The target is a stress-response A/B barrel domain-containing protein from the Terrabacteria group, possibly just one domain of it.

Target sequence: MITSILRLQFKDGVNEAEIQRVLSIIERTAKAESVAFYSIGRYFGDPQEGFTHAYCVGIPDLTALDRYFREPAHREGDFQFIPLLAKLSQMTVLDDPDPDMLVKIAACRNAAVDPEWMALFDRIGKTDQA

Starting minibinder, 64 residues: SLKEVYDKYKKKQGKKQKVEVIKIKHIDKNGKPRVLTVYSFSNGKSLVAITDKDDNVLSLIASE

Predicted complex (target, then binder):
Amino acid sequence: MITSILRLQFKDGVNEAEIQRVLSIIERTAKAESVAFYSIGRYFGDPQEGFTHAYCVGIPDLTALDRYFREPAHREGDFQFIPLLAKLSQMTVLDDPDPDMLVKIAACRNAAVDPEWMALFDRIGKTDQA
Amino acid sequence: SLKEVYDKYKKKQGKKQKVEVIKIKHIDKNGKPRVLTVYSFSNGKSLVAITDKDDNVLSLIASE
Repeated sequence: MITSILRLQFKDGVNEAEIQRVLSIIERTAKAESVAFYSIGRYFGDPQEGFTHAYCVGIPDLTALDRYFREPAHREGDFQFIPLLAKLSQMTVLDDPDPDMLVKIAACRNAAVDPEWMALFDRIGKTDQA
Repeated sequence: SLKEVYDKYKKKQGKKQKVEVIKIKHIDKNGKPRVLTVYSFSNGKSLVAITDKDDNVLSLIASE
């Protein structure tokens, strides 16, 4: 099981209705056939980190992870909601003893995530209009 | 505690909910043992907790 946990902080000016739309977009992505379980909602942790929301997806193996990254709804959803974020944190929870699993996960991501999609993540935390 | 957080959240979901539980033991970036607990309710809501080995809650995801 590959469990990916993403914590979200929204840009100033993003209102509650926009946040709820983002959660709906994420839920559509998380309902992919490749996802064994998911959770989406309010995040409670260290308040100094500034994250307000989070989601996780449980993905059975690397074959399912490849299908997850290649779902059109995943890419389309990220293009809609990632620009609204001030900060994003990703962590991976693994129960697989393979010492190379993180490298294999990264290879899976790099094979499917195109430069435009990657650029969304690279822009997080930067002012869109100076 | 995890039990207190879970009991409060479960009460909010109503007494007719079936709950599936997944627990994943893991090591965090600092070498500390952690448990990821996923509670999935039949109404589509979920509660996810990361705890230490003593069930102290370190973080939560609560669907609304």

The site consists mostly of strands: target residues F37 to F44, A54 to C56, and a largely hydrophobic patch around T3, M91 and V93. The binder's fourth strand pairs with the target's R42 and F44 through backbone hydrogen bonds, while side chains from its other strands cover F37, S39, M91 and V93.

Every structure and binding effect here is a computer prediction rather than a measurement. Each variant is built on and compared with the parent, the best design so far. Substitutions always refer to the binder.

## Variant 1: proline and positive charges

Q: What do S46P, L58K and E64R do together?

A: They are predicted to be strongly damaging, leaving no reliable pose. Proline cannot supply the side-chain hydrogen bond that S46 makes to the target's S39, and R64 would put a positive charge beside the target's R42. L58 only grazed the target's F44 and G45. Any of the three could contribute.

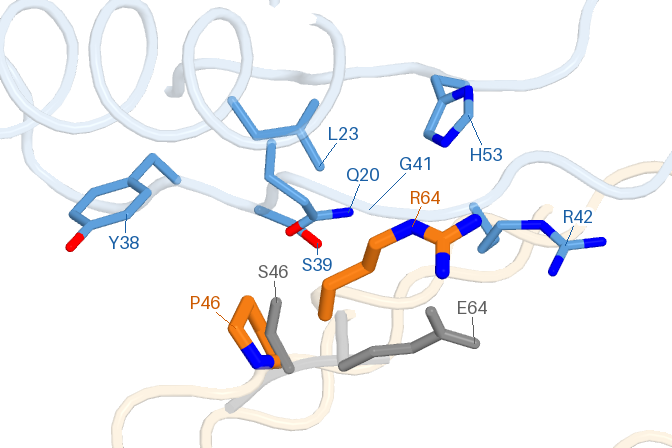
S46P and E64R laid onto the parent's pose near target S39 and R42, with old side chains gray, new ones orange and target residues blue. In every panel, a dashed line is a polar contact in that particular model; the text follows the consensus of the predictions, so the two can differ.

## Variant 2: positions 46 and 55

Q: How does S46T fare alongside D55G?

A: The pair is predicted to be advantageous and is carried forward. On strand 3, T46 keeps serine's hydrogen bond and packing with the target's S39, and its branched side chain may suit a strand better. Loop position 55 makes no lasting target contact either way, but could share the credit.

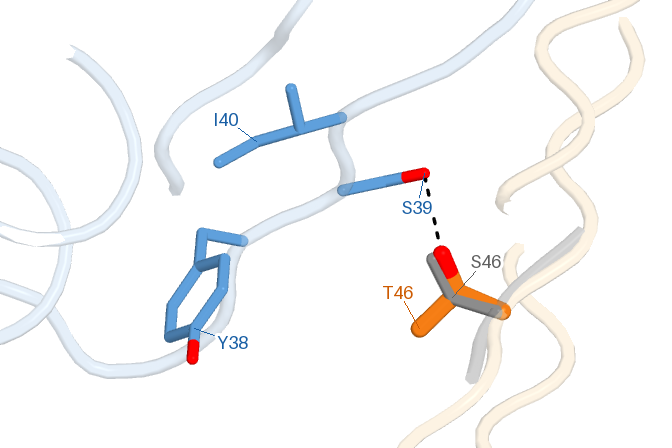
S46T beside target Y38, S39 and I40.

## Variant 3: the first strand

Q: What follows from I22N and I24F?

A: A large predicted loss. I22 lay against the target's F37, and polar N22 gives up that contact. F24 reaches the target's M1, F37 and D95, where isoleucine made only light contacts, yet the extra packing does not rescue the pair.

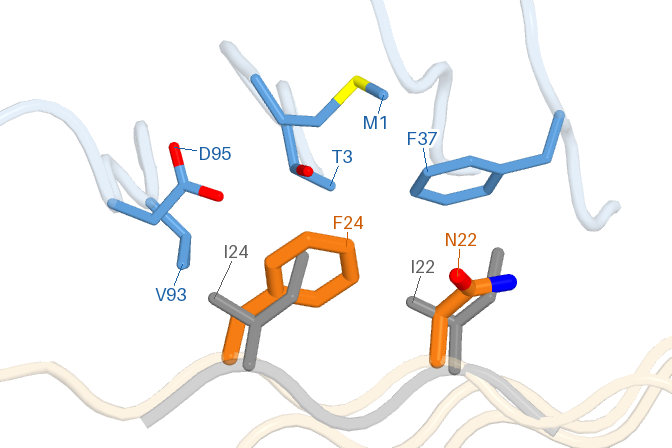
I22N and I24F with target M1, F37, V93 and D95.

## Variant 4: the tail

Q: What happens with S63T and E64A?

A: These are predicted to be very damaging. T63, like serine, only brushes the target, while A64 loses glutamate's contact with the target's R42. The pose shifts, and binder I50 leaves the target's M91. Removing an acid from beside arginine is a plausible cause, though not isolated here.

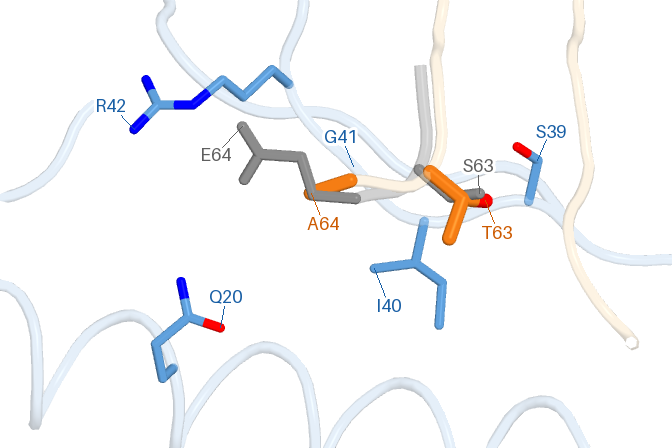
S63T and E64A near target I40, G41 and R42.

## Variant 5: position 59

Q: What does S59A do alone?

A: It is predicted to be damaging. Alanine still rests on the target's Y43, so the explanation may lie elsewhere. Binder L36 gains the target's I5, but binder I61 loses the target's I40 and Y55, suggesting that strand 4 sits less snugly.

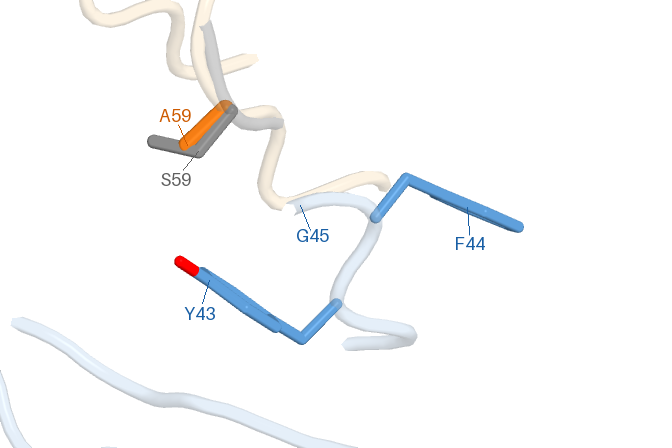
S59A beside target Y43, F44 and G45.

## Variant 6: position 58

Q: And L58A?

A: The prediction is that it is severely damaging. Both side chains only skim the target's F44 and G45, which leaves the result unexplained locally. Binder V48 gains the target's S39 while binder I50 loses M91, so leucine may help hold the binder's own shape.

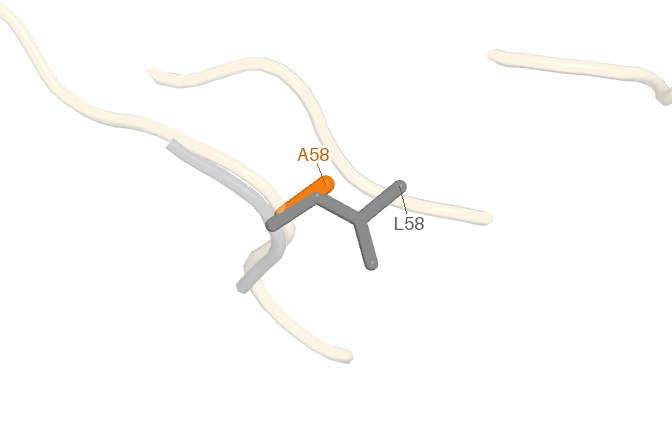
L58A, with no target residue close enough to draw.

## Variant 7: the helix

Q: What is the effect of K8F?

A: It is predicted to be tolerated, with no real change, and the parent stays. Neither lysine nor phenylalanine at this helix position makes steady contact with the target.

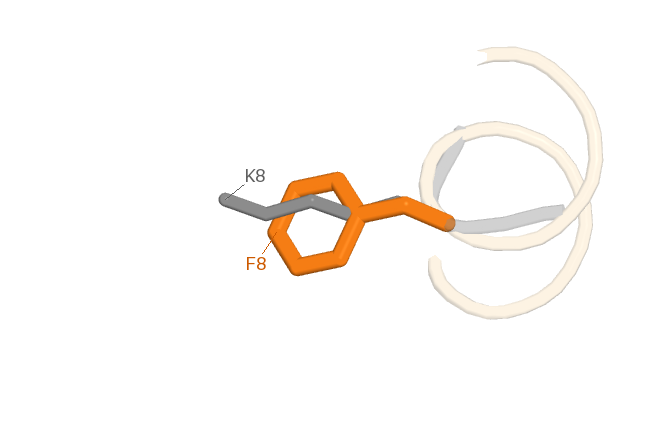
K8F, with no target residue within drawing range.

## Variant 8: the pairing strand

Q: How do L60I and A62Y perform?

A: Together they are predicted to be highly damaging. The backbone hydrogen bonds to the target's F44 and R42 survive, I60 still packs against F44, and Y62 now does too. However, binder I50 loses the target's M91. Tyrosine's bulk or isoleucine's branching may disturb the wider fit.

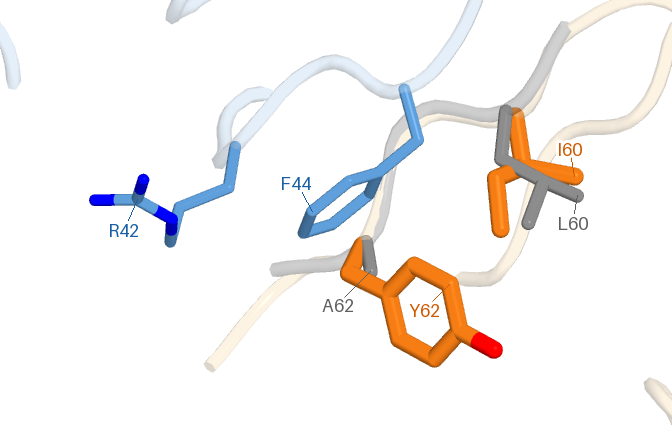
L60I and A62Y beside target R42 and F44.

## Variant 9: strands 3 and 4

Q: What comes of combining T46N, V48L and A62Y?

A: The trio is predicted to be strongly damaging, and no dependable pose emerges. All three enlarge side chains at the interface: 46 and 48 near the target's S39, and 62 opposite its R42. Crowding is a reasonable guess.

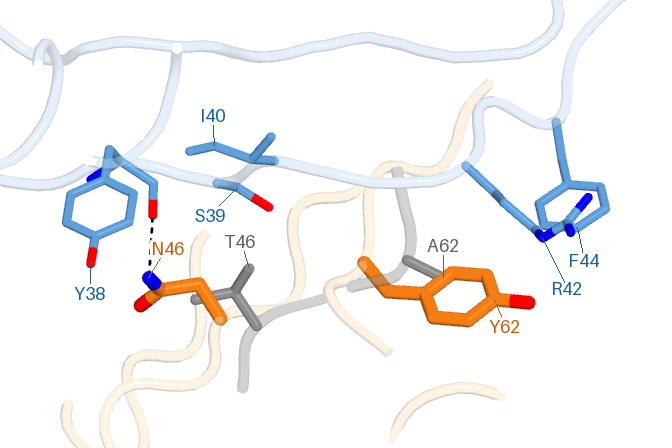
T46N and A62Y with target S39, R42 and F44.

## Variant 10: histidine and methionine

Q: What about T46H with L60M?

A: The predicted damage is large. H46 trades the hydrogen bond to the target's S39 for one to the backbone of Y38, while M60 keeps leucine's contacts with the target's F44. Binder V48 and I61 gain packing, but E64 leaves the target's R42. The new contacts apparently fail to compensate.

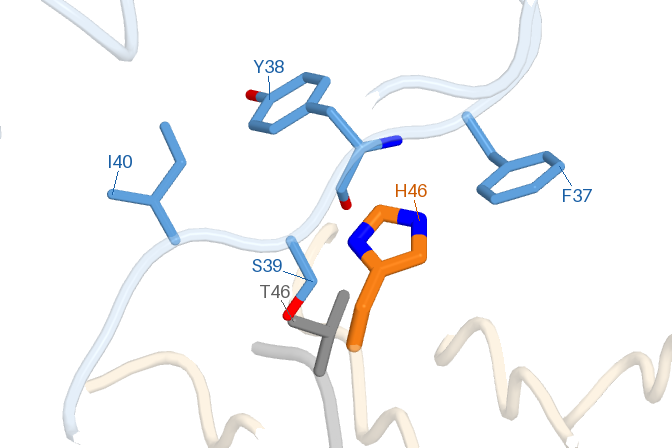
T46H near target F37, Y38 and S39.

## Variant 11: positions 59 and 61

Q: How does the binder respond to S59M and I61D?

A: This pair is predicted to be very damaging, with no trustworthy pose. In the parent, I61 nestles against the target's I40, G41, A54 and Y55, where burying a charged aspartate would probably be costly. Methionine also needs more room than serine beside the target's Y43.

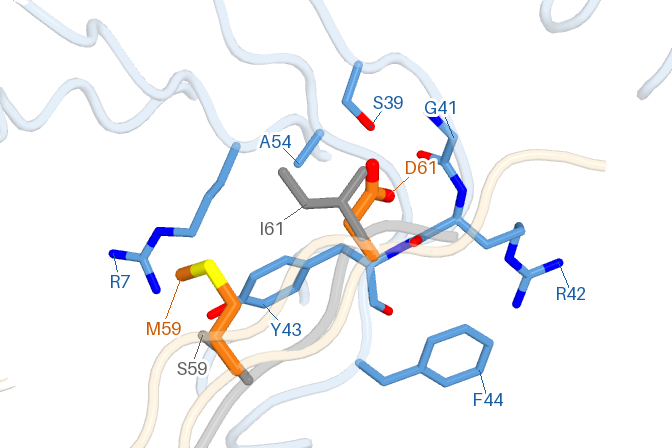
S59M and I61D laid onto the parent's pose near target G41, Y43 and A54.

## Variant 12: histidine at 62

Q: What does A62H do by itself?

A: It is predicted to be severely damaging, and the pose becomes uncertain. A62 makes a backbone hydrogen bond to the target's R42, and a bulky, polar ring may not fit where the strands pair.

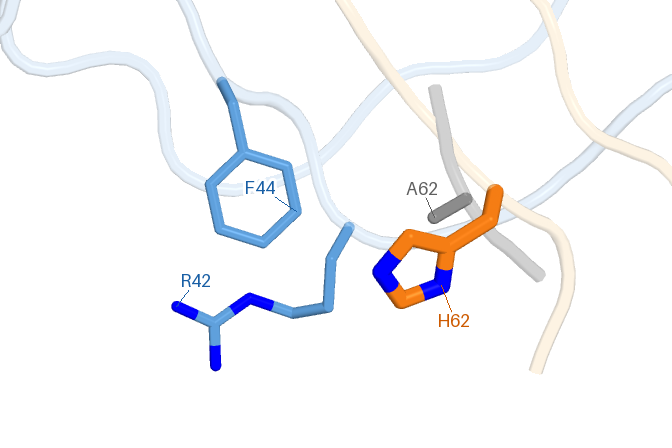
A62H laid onto the parent's pose beside target R42 and F44.

## Variant 13: three strands

Q: Where do I22M, V48A and A62N lead?

A: To a strongly damaging prediction, without a convincing pose. They alter the packing on the target's F37, shrink a side chain near its S39 and C56, and put a polar group opposite its R42. Their effects cannot be separated.

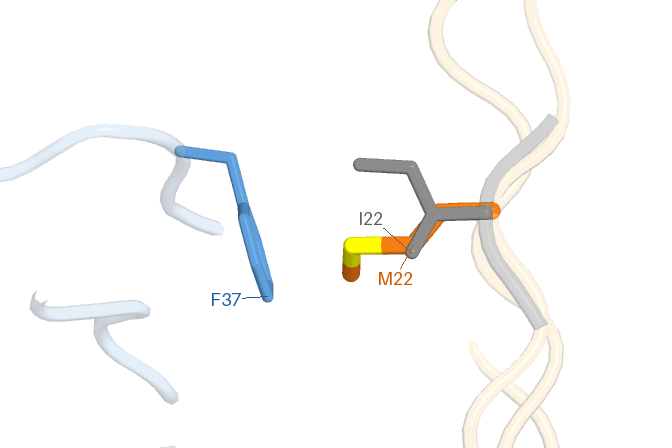
I22M laid onto the parent's pose beside target F37.

## Variant 14: hydrophobic swaps

Q: What do I24L, V38A and V48I achieve?

A: Though chemically mild, they are predicted to be highly damaging, and no pose is well supported. V38 packed against the target's F37, which alanine may struggle to reach. I24 and V48 made only glancing contacts but could also help shape the binder's sheet.

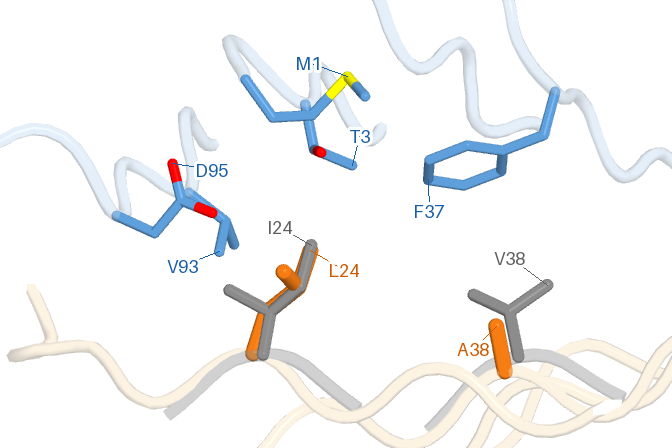
I24L and V38A with target T3, F37 and V93.

## Variant 15: valine at 62

Q: What does A62V do by itself?

A: It is predicted to be advantageous and joins the parent. V62 keeps the backbone hydrogen bond to the target's R42 and adds packing against F44, while binder L36 gains the target's I5. Tyrosine also reached F44, so valine's compact, strand-friendly shape probably matters as well as the contact.

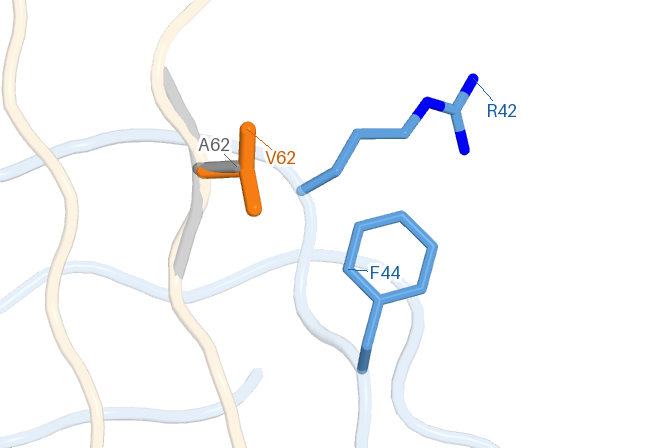
A62V beside target R42 and F44.

## Variant 16: positions 26, 29 and 59

Q: What results from H26Y, K29E and S59A?

A: The set is predicted to be advantageous, and all three are kept. H26 touched the target's V93, whereas the larger Y26 covers both V93 and M91. Loop position 29 stays clear of the target, and A59 retains its Y43 contact. Tyrosine is the likeliest contributor, though untested alone, and S59A by itself was unfavorable in an earlier parent.

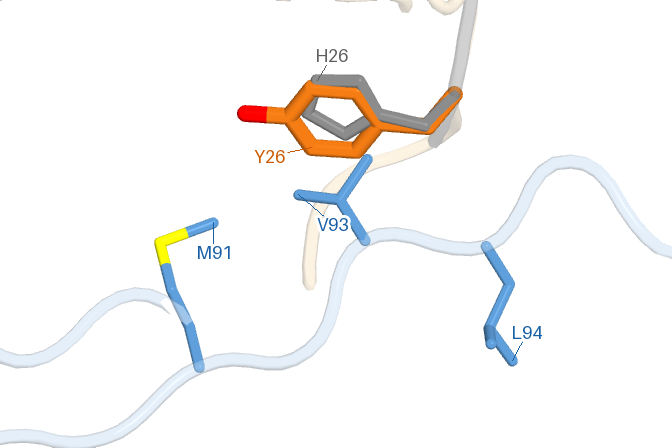
H26Y with target M91, V93 and L94.

## Variant 17: positions 59 and 60

Q: How do A59R and L60V turn out?

A: They are predicted to be very damaging, yielding no credible pose. Arginine may be too large for alanine's place against the target's Y43, and valine shortens the side chain that lay on its F44.

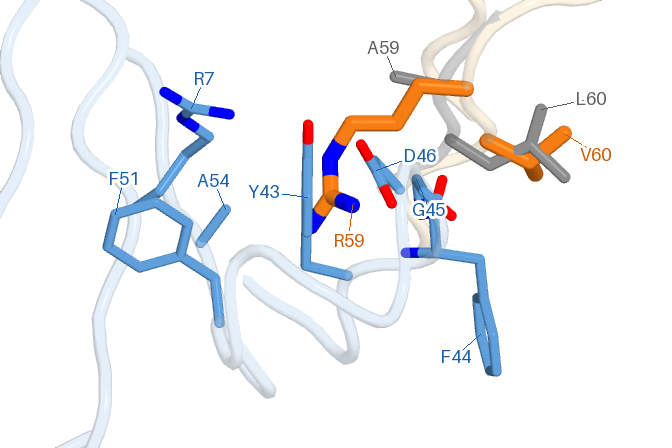
A59R and L60V laid onto the parent's pose near target Y43 and F44.

## Variant 18: position 63

Q: What does S63A change?

A: Little: it is predicted to be tolerated and is not carried forward. Both residues just graze the target's I40 and G41, so the hydroxyl seems dispensable.

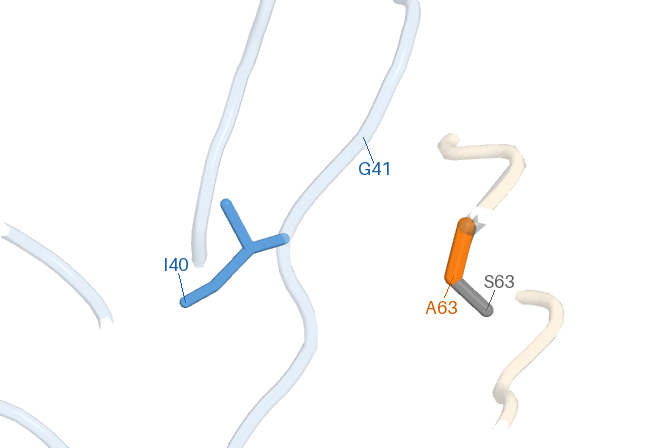
S63A beside target I40 and G41.

## Variant 19: positions 62 and 64

Q: What do V62A and E64L do together?

A: The pair is predicted to be damaging. A62 keeps its backbone hydrogen bond but loses the target's F44. L64 still packs on the target's R42 but cannot form the salt bridge that E64 makes in this parent. Both losses probably count.

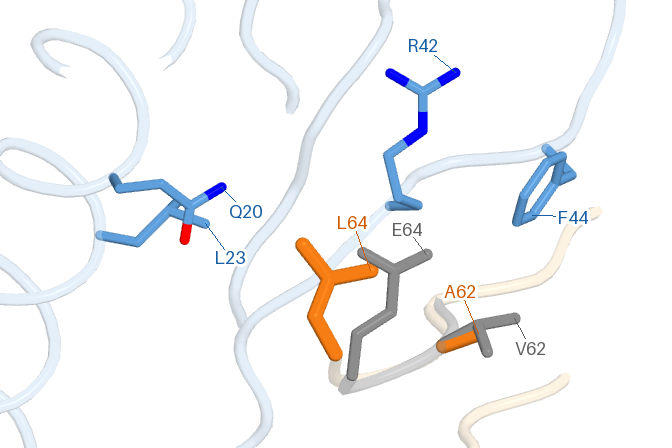
V62A and E64L near target R42 and F44.

## The resulting design

The best design is variant 16, which carries H26Y, K29E, S46T, D55G, S59A and A62V. It is predicted to be far better than the start, with a confidently modelled interface.

Final sequence: SLKEVYDKYKKKQGKKQKVEVIKIKYIDENGKPRVLTVYSFSNGKTLVAITDKDGNVLALIVSE

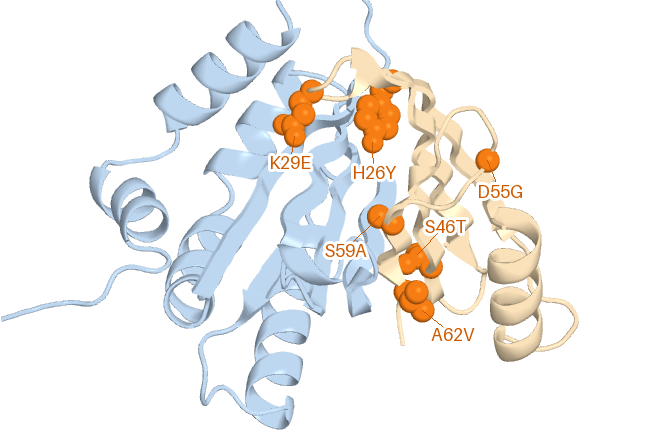
The final complex, with the target pale blue, the binder pale orange and the changed side chains as orange spheres.

## What this target wants

The predictions favor a binder strand that pairs with the target's R42 and F44. Along it, they favor leucine at 58 and 60, a small residue at 59 against Y43, and isoleucine at 61 against G41, A54 and Y55. Compact valine at 62 adds packing on F44, and glutamate at 64 complements R42.

Elsewhere, the preferred design has a small hydroxyl-bearing residue at 46 for the target's S39. Its hydrophobic I22 and V38 cover the target's F37, while I24, Y26 and L36 cover the patch around V93.

The clearest things to avoid are histidine at 62 and trimming L58 to alanine. Combined substitutions also caution against bulk at 46, 59 or 62, polarity at 22, charge at 61 and losing the acid at 64.